The target is a bacterial plasmid stabilization protein.

Target sequence: MKLKIDKSFHKDIQKIRNASLNKRLVSLIERLKKINSLSELNSVKKLEGTTNSFRIKSGEYRIGLLLENDEIILVRCLPRKDIYKYFP

Starting binder sequence: SLLSDVFDKAKSIYKSTKDKDDRDHKLHMVLKDVEKKADMRSDAAKIAVAMIAIVAGNEDYAKELGRKYSGDEKAAEKVFKAAKKLAKKII

Predicted structure:
């Protein structure tokens, strides 16, 4: 699928001091480019009450994304306790 | 009342939503709606948003909200204590 990365996602990952998460993020981005639908990922869920907002679980972190015109927009990468104060 | 209505809604979300991520998202949606629509100078509104943050598992954010809307540490502590007392009735 086509993949865009929002400036807020870039800022979030710059603050991460977790090498394991960084490796998982690289692998996740590579996989997102190769799939035809988000349903191919077991860790993804659409957020209830939203049109096009999804979250991906990665340990204690959550990746917030939007699906627009079959394009994936990575918006946030934050700890689970913090992501829903900013995302969607 | 605002606080009673928000309490009932937070309790309903907490009891009926089993997935932790969906629950926290729905709780934050209610929190944002209060911030948008209510007079945040009122103690009821301050306590409501802080209570929702505690129910969502984020006491640090509840303290942040208390400081944001109260303007001083003593008032912020009063808001947090009231919010935590209410949140304990849900969680």
């Amino acid at each position: 699928m086509k993949l865009k990365i929002d400036k807020s996602f870039h800022k979030d990952i710059q603050k991460i001091r977790n090498a394991s998460l960084n490796k998982r993020l690289v692998s996740l981005i590579e996989r997102l480019k190769k799939i035809n639908s988000l349903s191919e990922l077991n860790s993804v869920k659409k957020l209830e009450g939203t049109t096009n907002s999804f979250r991906i679980k990665s340990g204690e972190y959550r990746i917030g994304l939007l699906l627009e015109n079959d394009e994936i927009i990575l918006v946030r990468c934050l700890p689970r306790k913090d992501i829903y104060k900013y995302f969607p | 009342s605002l606080l009673s209505d928000v309490f009932d809604k937070a309790k309903s979300i907490y009891k009926s939503t089993k997935d932790k991520d969906d629950r926290d998202h729905k709780l934050h949606m209610v929190l944002k709606d209060v911030e948008k629509k209510a007079d945040m100078r009122s103690d009821a509104a301050k306590i409501a948003v802080a209570m929702i943050a505690i129910v969502a598992g984020n006491e640090d954010y509840a303290k942040e909200l208390g400081r944001k809307y109260s303007g001083d540490e003593k008032a912020a502590e009063k808001v947090f204590k009231a919010a935590k007392k209410l949140a304990k009735k849900i969680i």

Every structure and outcome here is a computed prediction, and none comes from an experiment.

What happens with isoleucine in place of the binder's Asp21?

Prediction: The substitution is very harmful, leaving no reliable binding pose. From the binder's second helix, Asp21 forms salt bridges with target Arg55 and Arg62 and hydrogen-bonds to target Tyr84. Isoleucine can do neither, which probably leaves those arginines without a partner. The starting binder remains the working design.

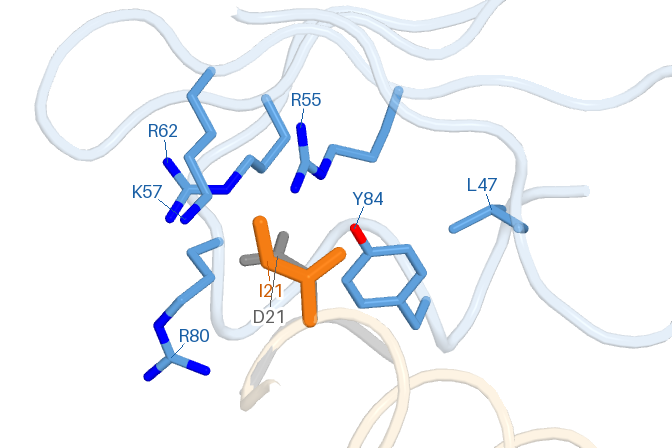
Isoleucine (orange) in place of Asp21 (gray), overlaid on the earlier pose near target Arg55, Arg62 and Tyr84 (blue). In every panel, a dashed line is a polar contact in that particular model; a bond that most other predictions lack is treated as absent in the text.

What about tyrosine in place of His25, on the same helix?

Prediction: This one is helpful and enters the working design. Like histidine, tyrosine rests against target Leu47, Tyr84 and Pro88 and hydrogen-bonds to the backbone of Glu48. It also packs against Glu48, so the larger ring may fill the site better. Nearby, binder Asp19 trades its salt bridge from target Lys45 to Lys57.

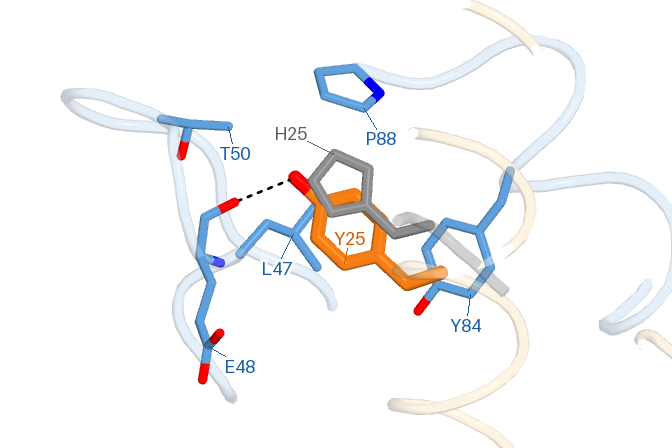
Tyrosine in place of His25, with target Leu47, Glu48, Tyr84 and Pro88.

How does the binder fare with tyrosine in place of Asp21 and glutamate in place of Asp24?

Prediction: The pair is very harmful, and no dependable pose emerges. Asp24 only grazes target Tyr84, so the likelier cause is replacing the charge that faces target Arg55 and Arg62 with a bulky, neutral ring.

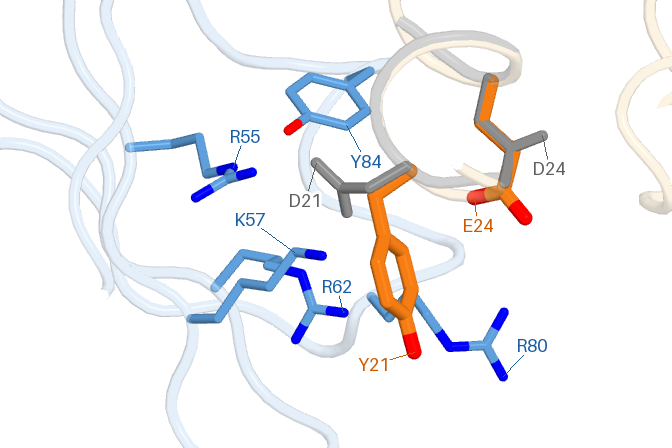
Tyrosine in place of Asp21 and glutamate in place of Asp24, overlaid near target Arg55, Arg62 and Tyr84.

Suppose we put glutamine in place of Asp21 and leucine in place of Lys32?

Prediction: The result is very harmful, with no credible pose. Glutamine is polar but cannot form salt bridges, and leucine cannot supply Lys32's hydrogen bond to the backbone of target Tyr84. Either loss could contribute.

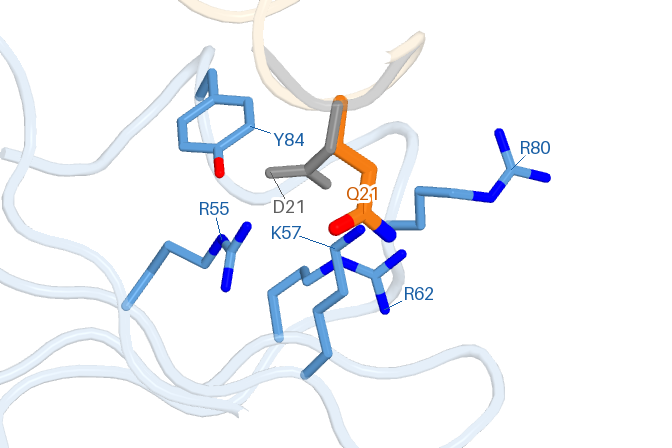
Glutamine in place of Asp21, overlaid near target Arg55, Arg62 and Tyr84.

What follows from arginine in place of Lys26 and methionine in place of His28?

Prediction: Together they are helpful, and the working design takes both. Arginine keeps the salt bridge to target Glu48, and methionine lies against target Tyr84 and Lys85, as histidine did. Binder Lys32 gains a hydrogen bond to the Lys85 backbone. Flexible, nonpolar methionine may fit this surface better, though neither substitution is tested alone.

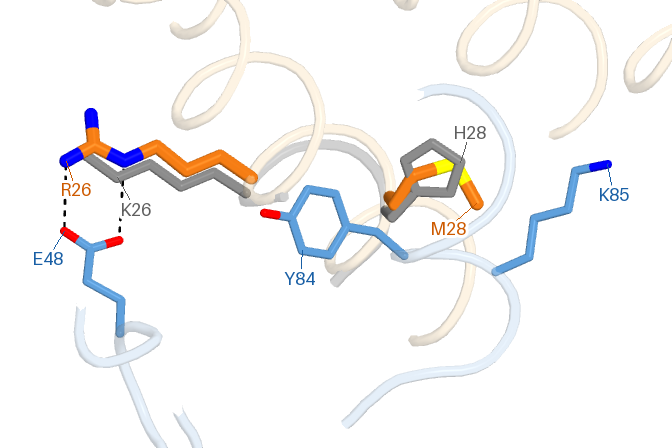
Methionine in place of His28 and arginine in place of Lys26, with target Glu48, Tyr84 and Lys85.

And proline in place of Lys20, with leucine in place of Asp21?

Prediction: This design is very harmful to the fit and finds no convincing pose. Proline removes a positive charge near target Arg80, but any relief is probably outweighed by leucine's inability to pair with target Arg55 and Arg62.

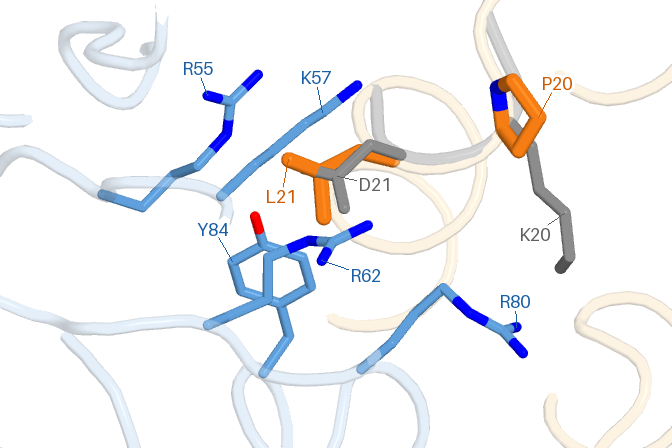
Leucine in place of Asp21 and proline in place of Lys20, overlaid near target Arg55, Arg62 and Arg80.

What comes of serine in place of Lys20 and glutamate in place of Asp33?

Prediction: The pair is harmless, changing little, and is not kept. Serine hydrogen-bonds to target Arg80, where lysine brought like charges together. Position 33 has no lasting contact with the target before or after.

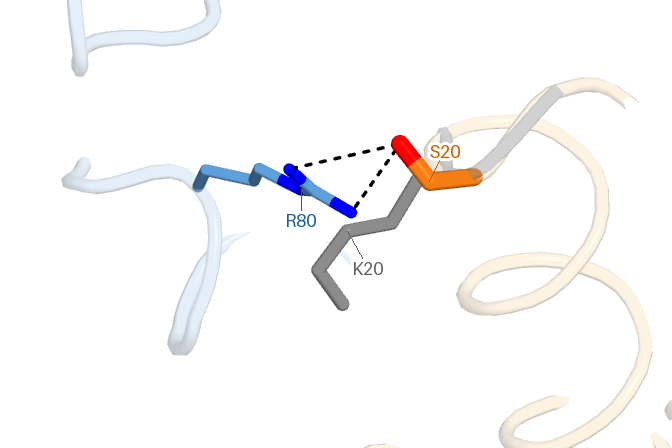
Serine in place of Lys20, with target Arg80.

How about glutamate in place of Tyr25 and aspartate in place of Glu77?

Prediction: The combination is harmful. Glu25 still touches target Leu47 and Tyr84, and gains a salt bridge to Arg55 and a hydrogen bond to Tyr84. However, it loses tyrosine's contacts with target Glu48, and binder Asp21 pairs with target Lys57 instead of Arg55. The two acids may compete for that arginine. Position 77, on the fifth helix, makes no stable target contact.

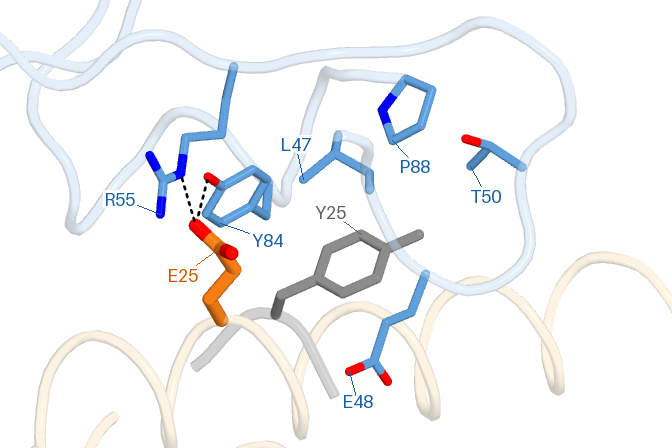
Glutamate in place of Tyr25, with target Leu47, Glu48, Arg55 and Tyr84.

What does serine in place of Lys20 do alone?

Prediction: It is harmless, with no clear gain, so lysine stays. A hydrogen bond to target Arg80 again replaces the like-charge pairing, which suggests that this contact matters little.

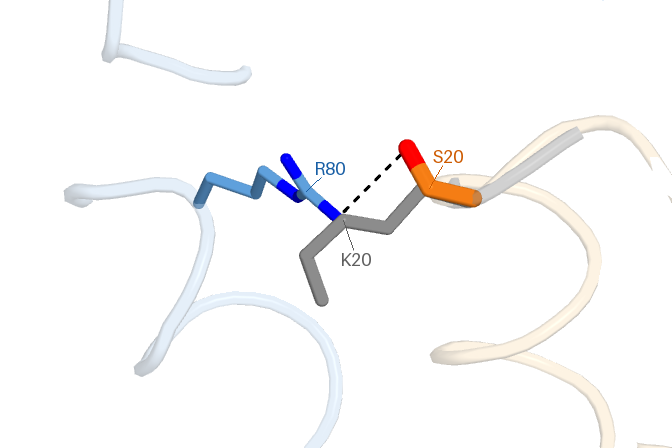
Serine in place of Lys20, beside target Arg80.

What if we put lysine in place of Arg26 and arginine in place of Lys32?

Prediction: These substitutions are helpful and join the working design. The restored Lys26 keeps the salt bridge to target Glu48. Arg32 still packs on target Lys85, but hydrogen-bonds to the backbone of Tyr84 and Pro88 rather than Tyr84 and Lys85. Binder Tyr25 also settles against Pro88 again. Arginine's broad tip may span these backbone groups better, although its share of the gain is not isolated.

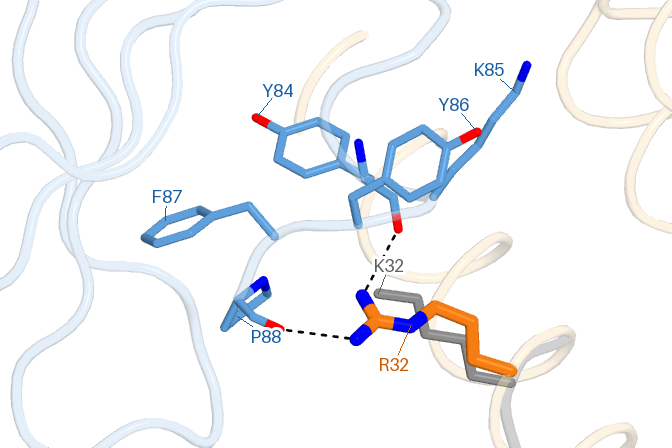
Arginine in place of Lys32, with target Tyr84, Lys85 and Pro88.

Where do arginine in place of Tyr25 and glutamate in place of Arg32 lead?

Prediction: They are very harmful. Arg25 keeps the hydrogen bond to the target Glu48 backbone but no longer packs on Glu48 or Pro88. Glu32 cannot donate hydrogen bonds to backbone carbonyls and loses steady contact. Binder Met28 and Met29 come away from target Lys85 and Pro88, and new contacts with target Arg80 apparently cannot compensate.

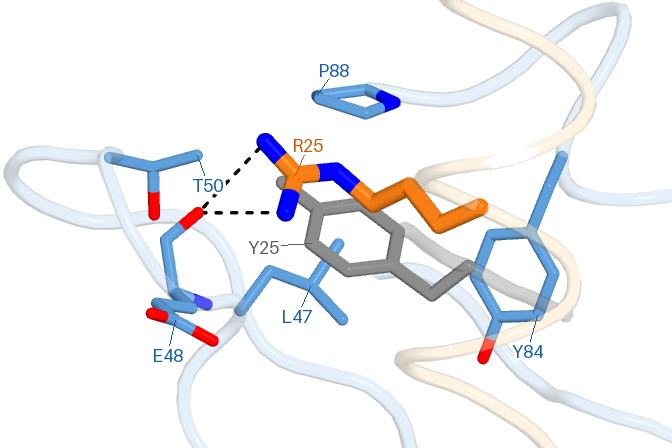
Arginine in place of Tyr25, with target Leu47, Glu48, Tyr84 and Pro88.

What is the effect of tyrosine in place of Lys26 and alanine in place of Arg32?

Prediction: The effect is very harmful, and the pose becomes uncertain. Tyrosine has no charge to offer target Glu48, and alanine's methyl cannot hydrogen-bond to the backbone of target Tyr84 or Pro88. Both losses may matter.

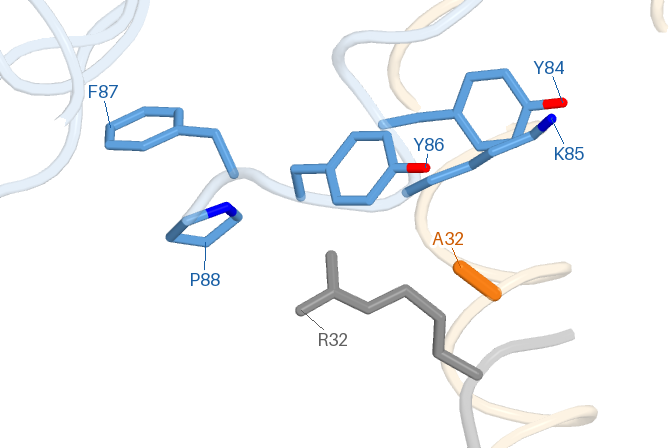
Alanine in place of Arg32, with target Tyr84, Lys85 and Pro88.

What about serine in place of Asp21 and histidine in place of Asn58?

Prediction: This pairing is very harmful, yielding no trustworthy pose. Serine is small and polar but lacks the charge for target Arg55 and Arg62. Histidine may also disturb the hydrogen bond from Asn58, in a binder loop, to the backbone of target Lys81.

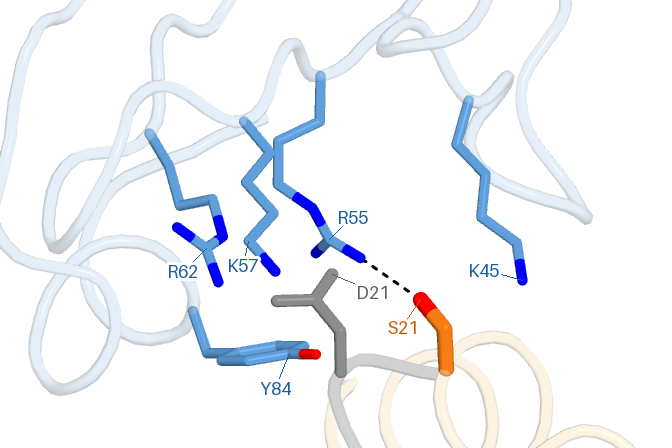
Serine in place of Asp21, with target Arg55, Arg62 and Tyr84.

Suppose the design has glutamine in place of Tyr25 and leucine in place of Met51?

Prediction: The change is very harmful. Glutamine preserves the hydrogen bond to the target Glu48 backbone but gives up packing on Glu48 and Pro88. Binder Met28, Met29 and Arg32 lose packing too. Position 51, on the third helix, has no regular target contact, so the missing ring is the likelier cause.

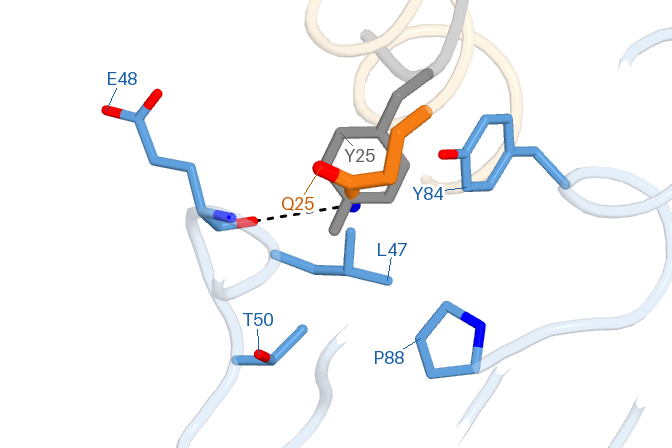
Glutamine in place of Tyr25, with target Leu47, Glu48, Tyr84 and Pro88.

How do tryptophan in place of Tyr25 and leucine in place of Asn58 fare?

Prediction: Together they are very harmful, and the binder shifts. Trp25 lies against target Leu47, Arg55 and Ile83, leaving Glu48, Tyr84 and Pro88. Leu58 touches target Arg80 and Lys81 without asparagine's hydrogen bond, and binder Asp21 loses Tyr84. Tryptophan may be too large, though leucine could share responsibility.

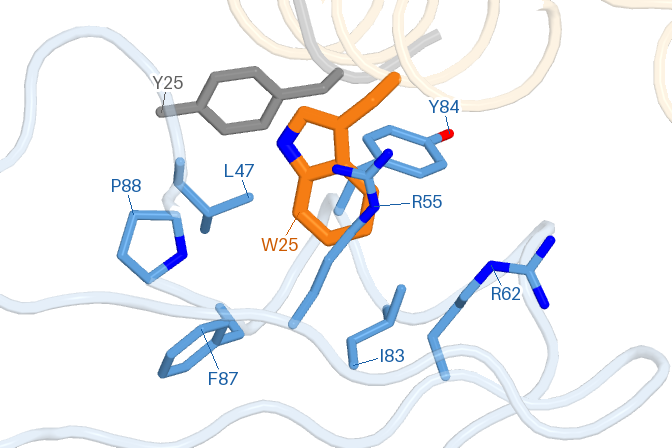
Tryptophan in place of Tyr25, with target Leu47, Arg55, Ile83 and Tyr84.

What happens with glutamine in place of Tyr25 and alanine in place of Val30?

Prediction: This too is very harmful. Gln25 again lacks packing on target Glu48 and Pro88, while position 30 makes no sustained target contact. A similar result with a different companion substitution points toward the loss of tyrosine.

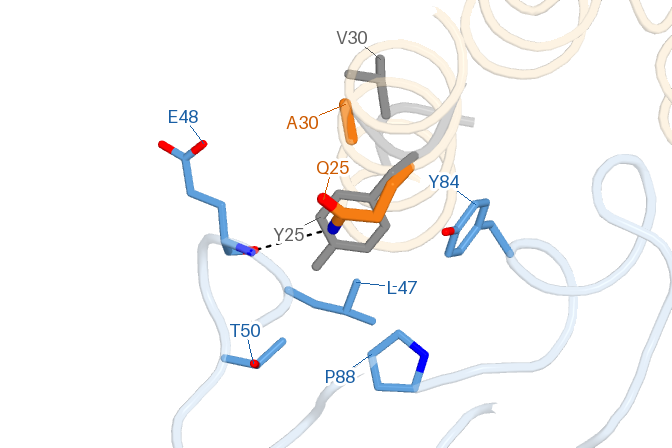
Glutamine in place of Tyr25 and alanine in place of Val30, with target Leu47, Glu48 and Pro88.

And glycine in place of Asp21?

Prediction: Glycine is very harmful, and no reliable pose remains. It adds no bulk, so the likely cause is losing the carboxylate that engages target Arg55, Arg62 and Tyr84, perhaps along with a looser helix.

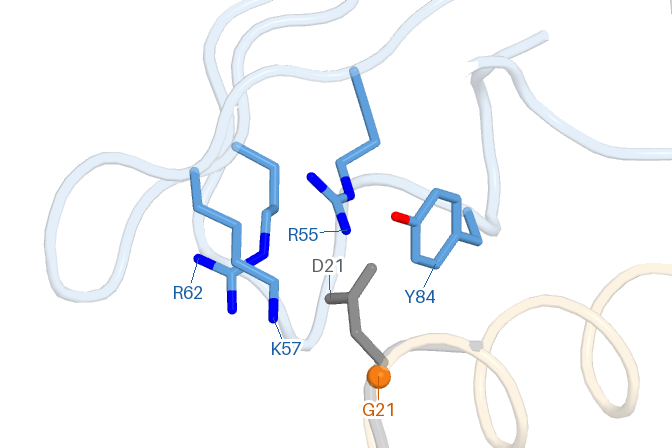
Glycine in place of Asp21, overlaid near target Arg55, Arg62 and Tyr84.

The best design overall carries Tyr25, Met28 and Arg32. It is predicted to be far better than the start, with a confidently modelled interface.

Final binder sequence: SLLSDVFDKAKSIYKSTKDKDDRDYKLMMVLRDVEKKADMRSDAAKIAVAMIAIVAGNEDYAKELGRKYSGDEKAAEKVFKAAKKLAKKII

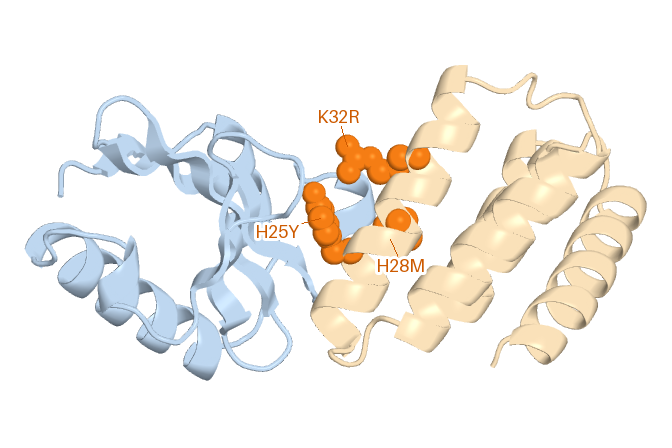
The final complex, with the target pale blue, the binder pale orange and the substituted side chains as orange spheres.

For this target, the predictions favor a binder whose second helix presents aspartate at 21 to target Arg55, Arg62 and Tyr84, and tyrosine at 25 to target Leu47, Glu48, Tyr84 and Pro88. The favored designs also have a positive side chain at 26 for target Glu48, methionine at 28 against target Tyr84 and Lys85, and arginine at 32 for the backbone of target Tyr84 and Pro88, though these are tested only in pairs. Binder Asp22, Met29, Asn58 and Tyr61 add contacts with target Lys45, Pro88, Lys81 and Lys85, respectively, while position 20 accepts lysine or serine.

The predictions argue against neutral residues at 21, against charged side chains, glutamine or tryptophan at 25, and, less certainly, against removing the positive charge at 26 or 32 or replacing Asn58.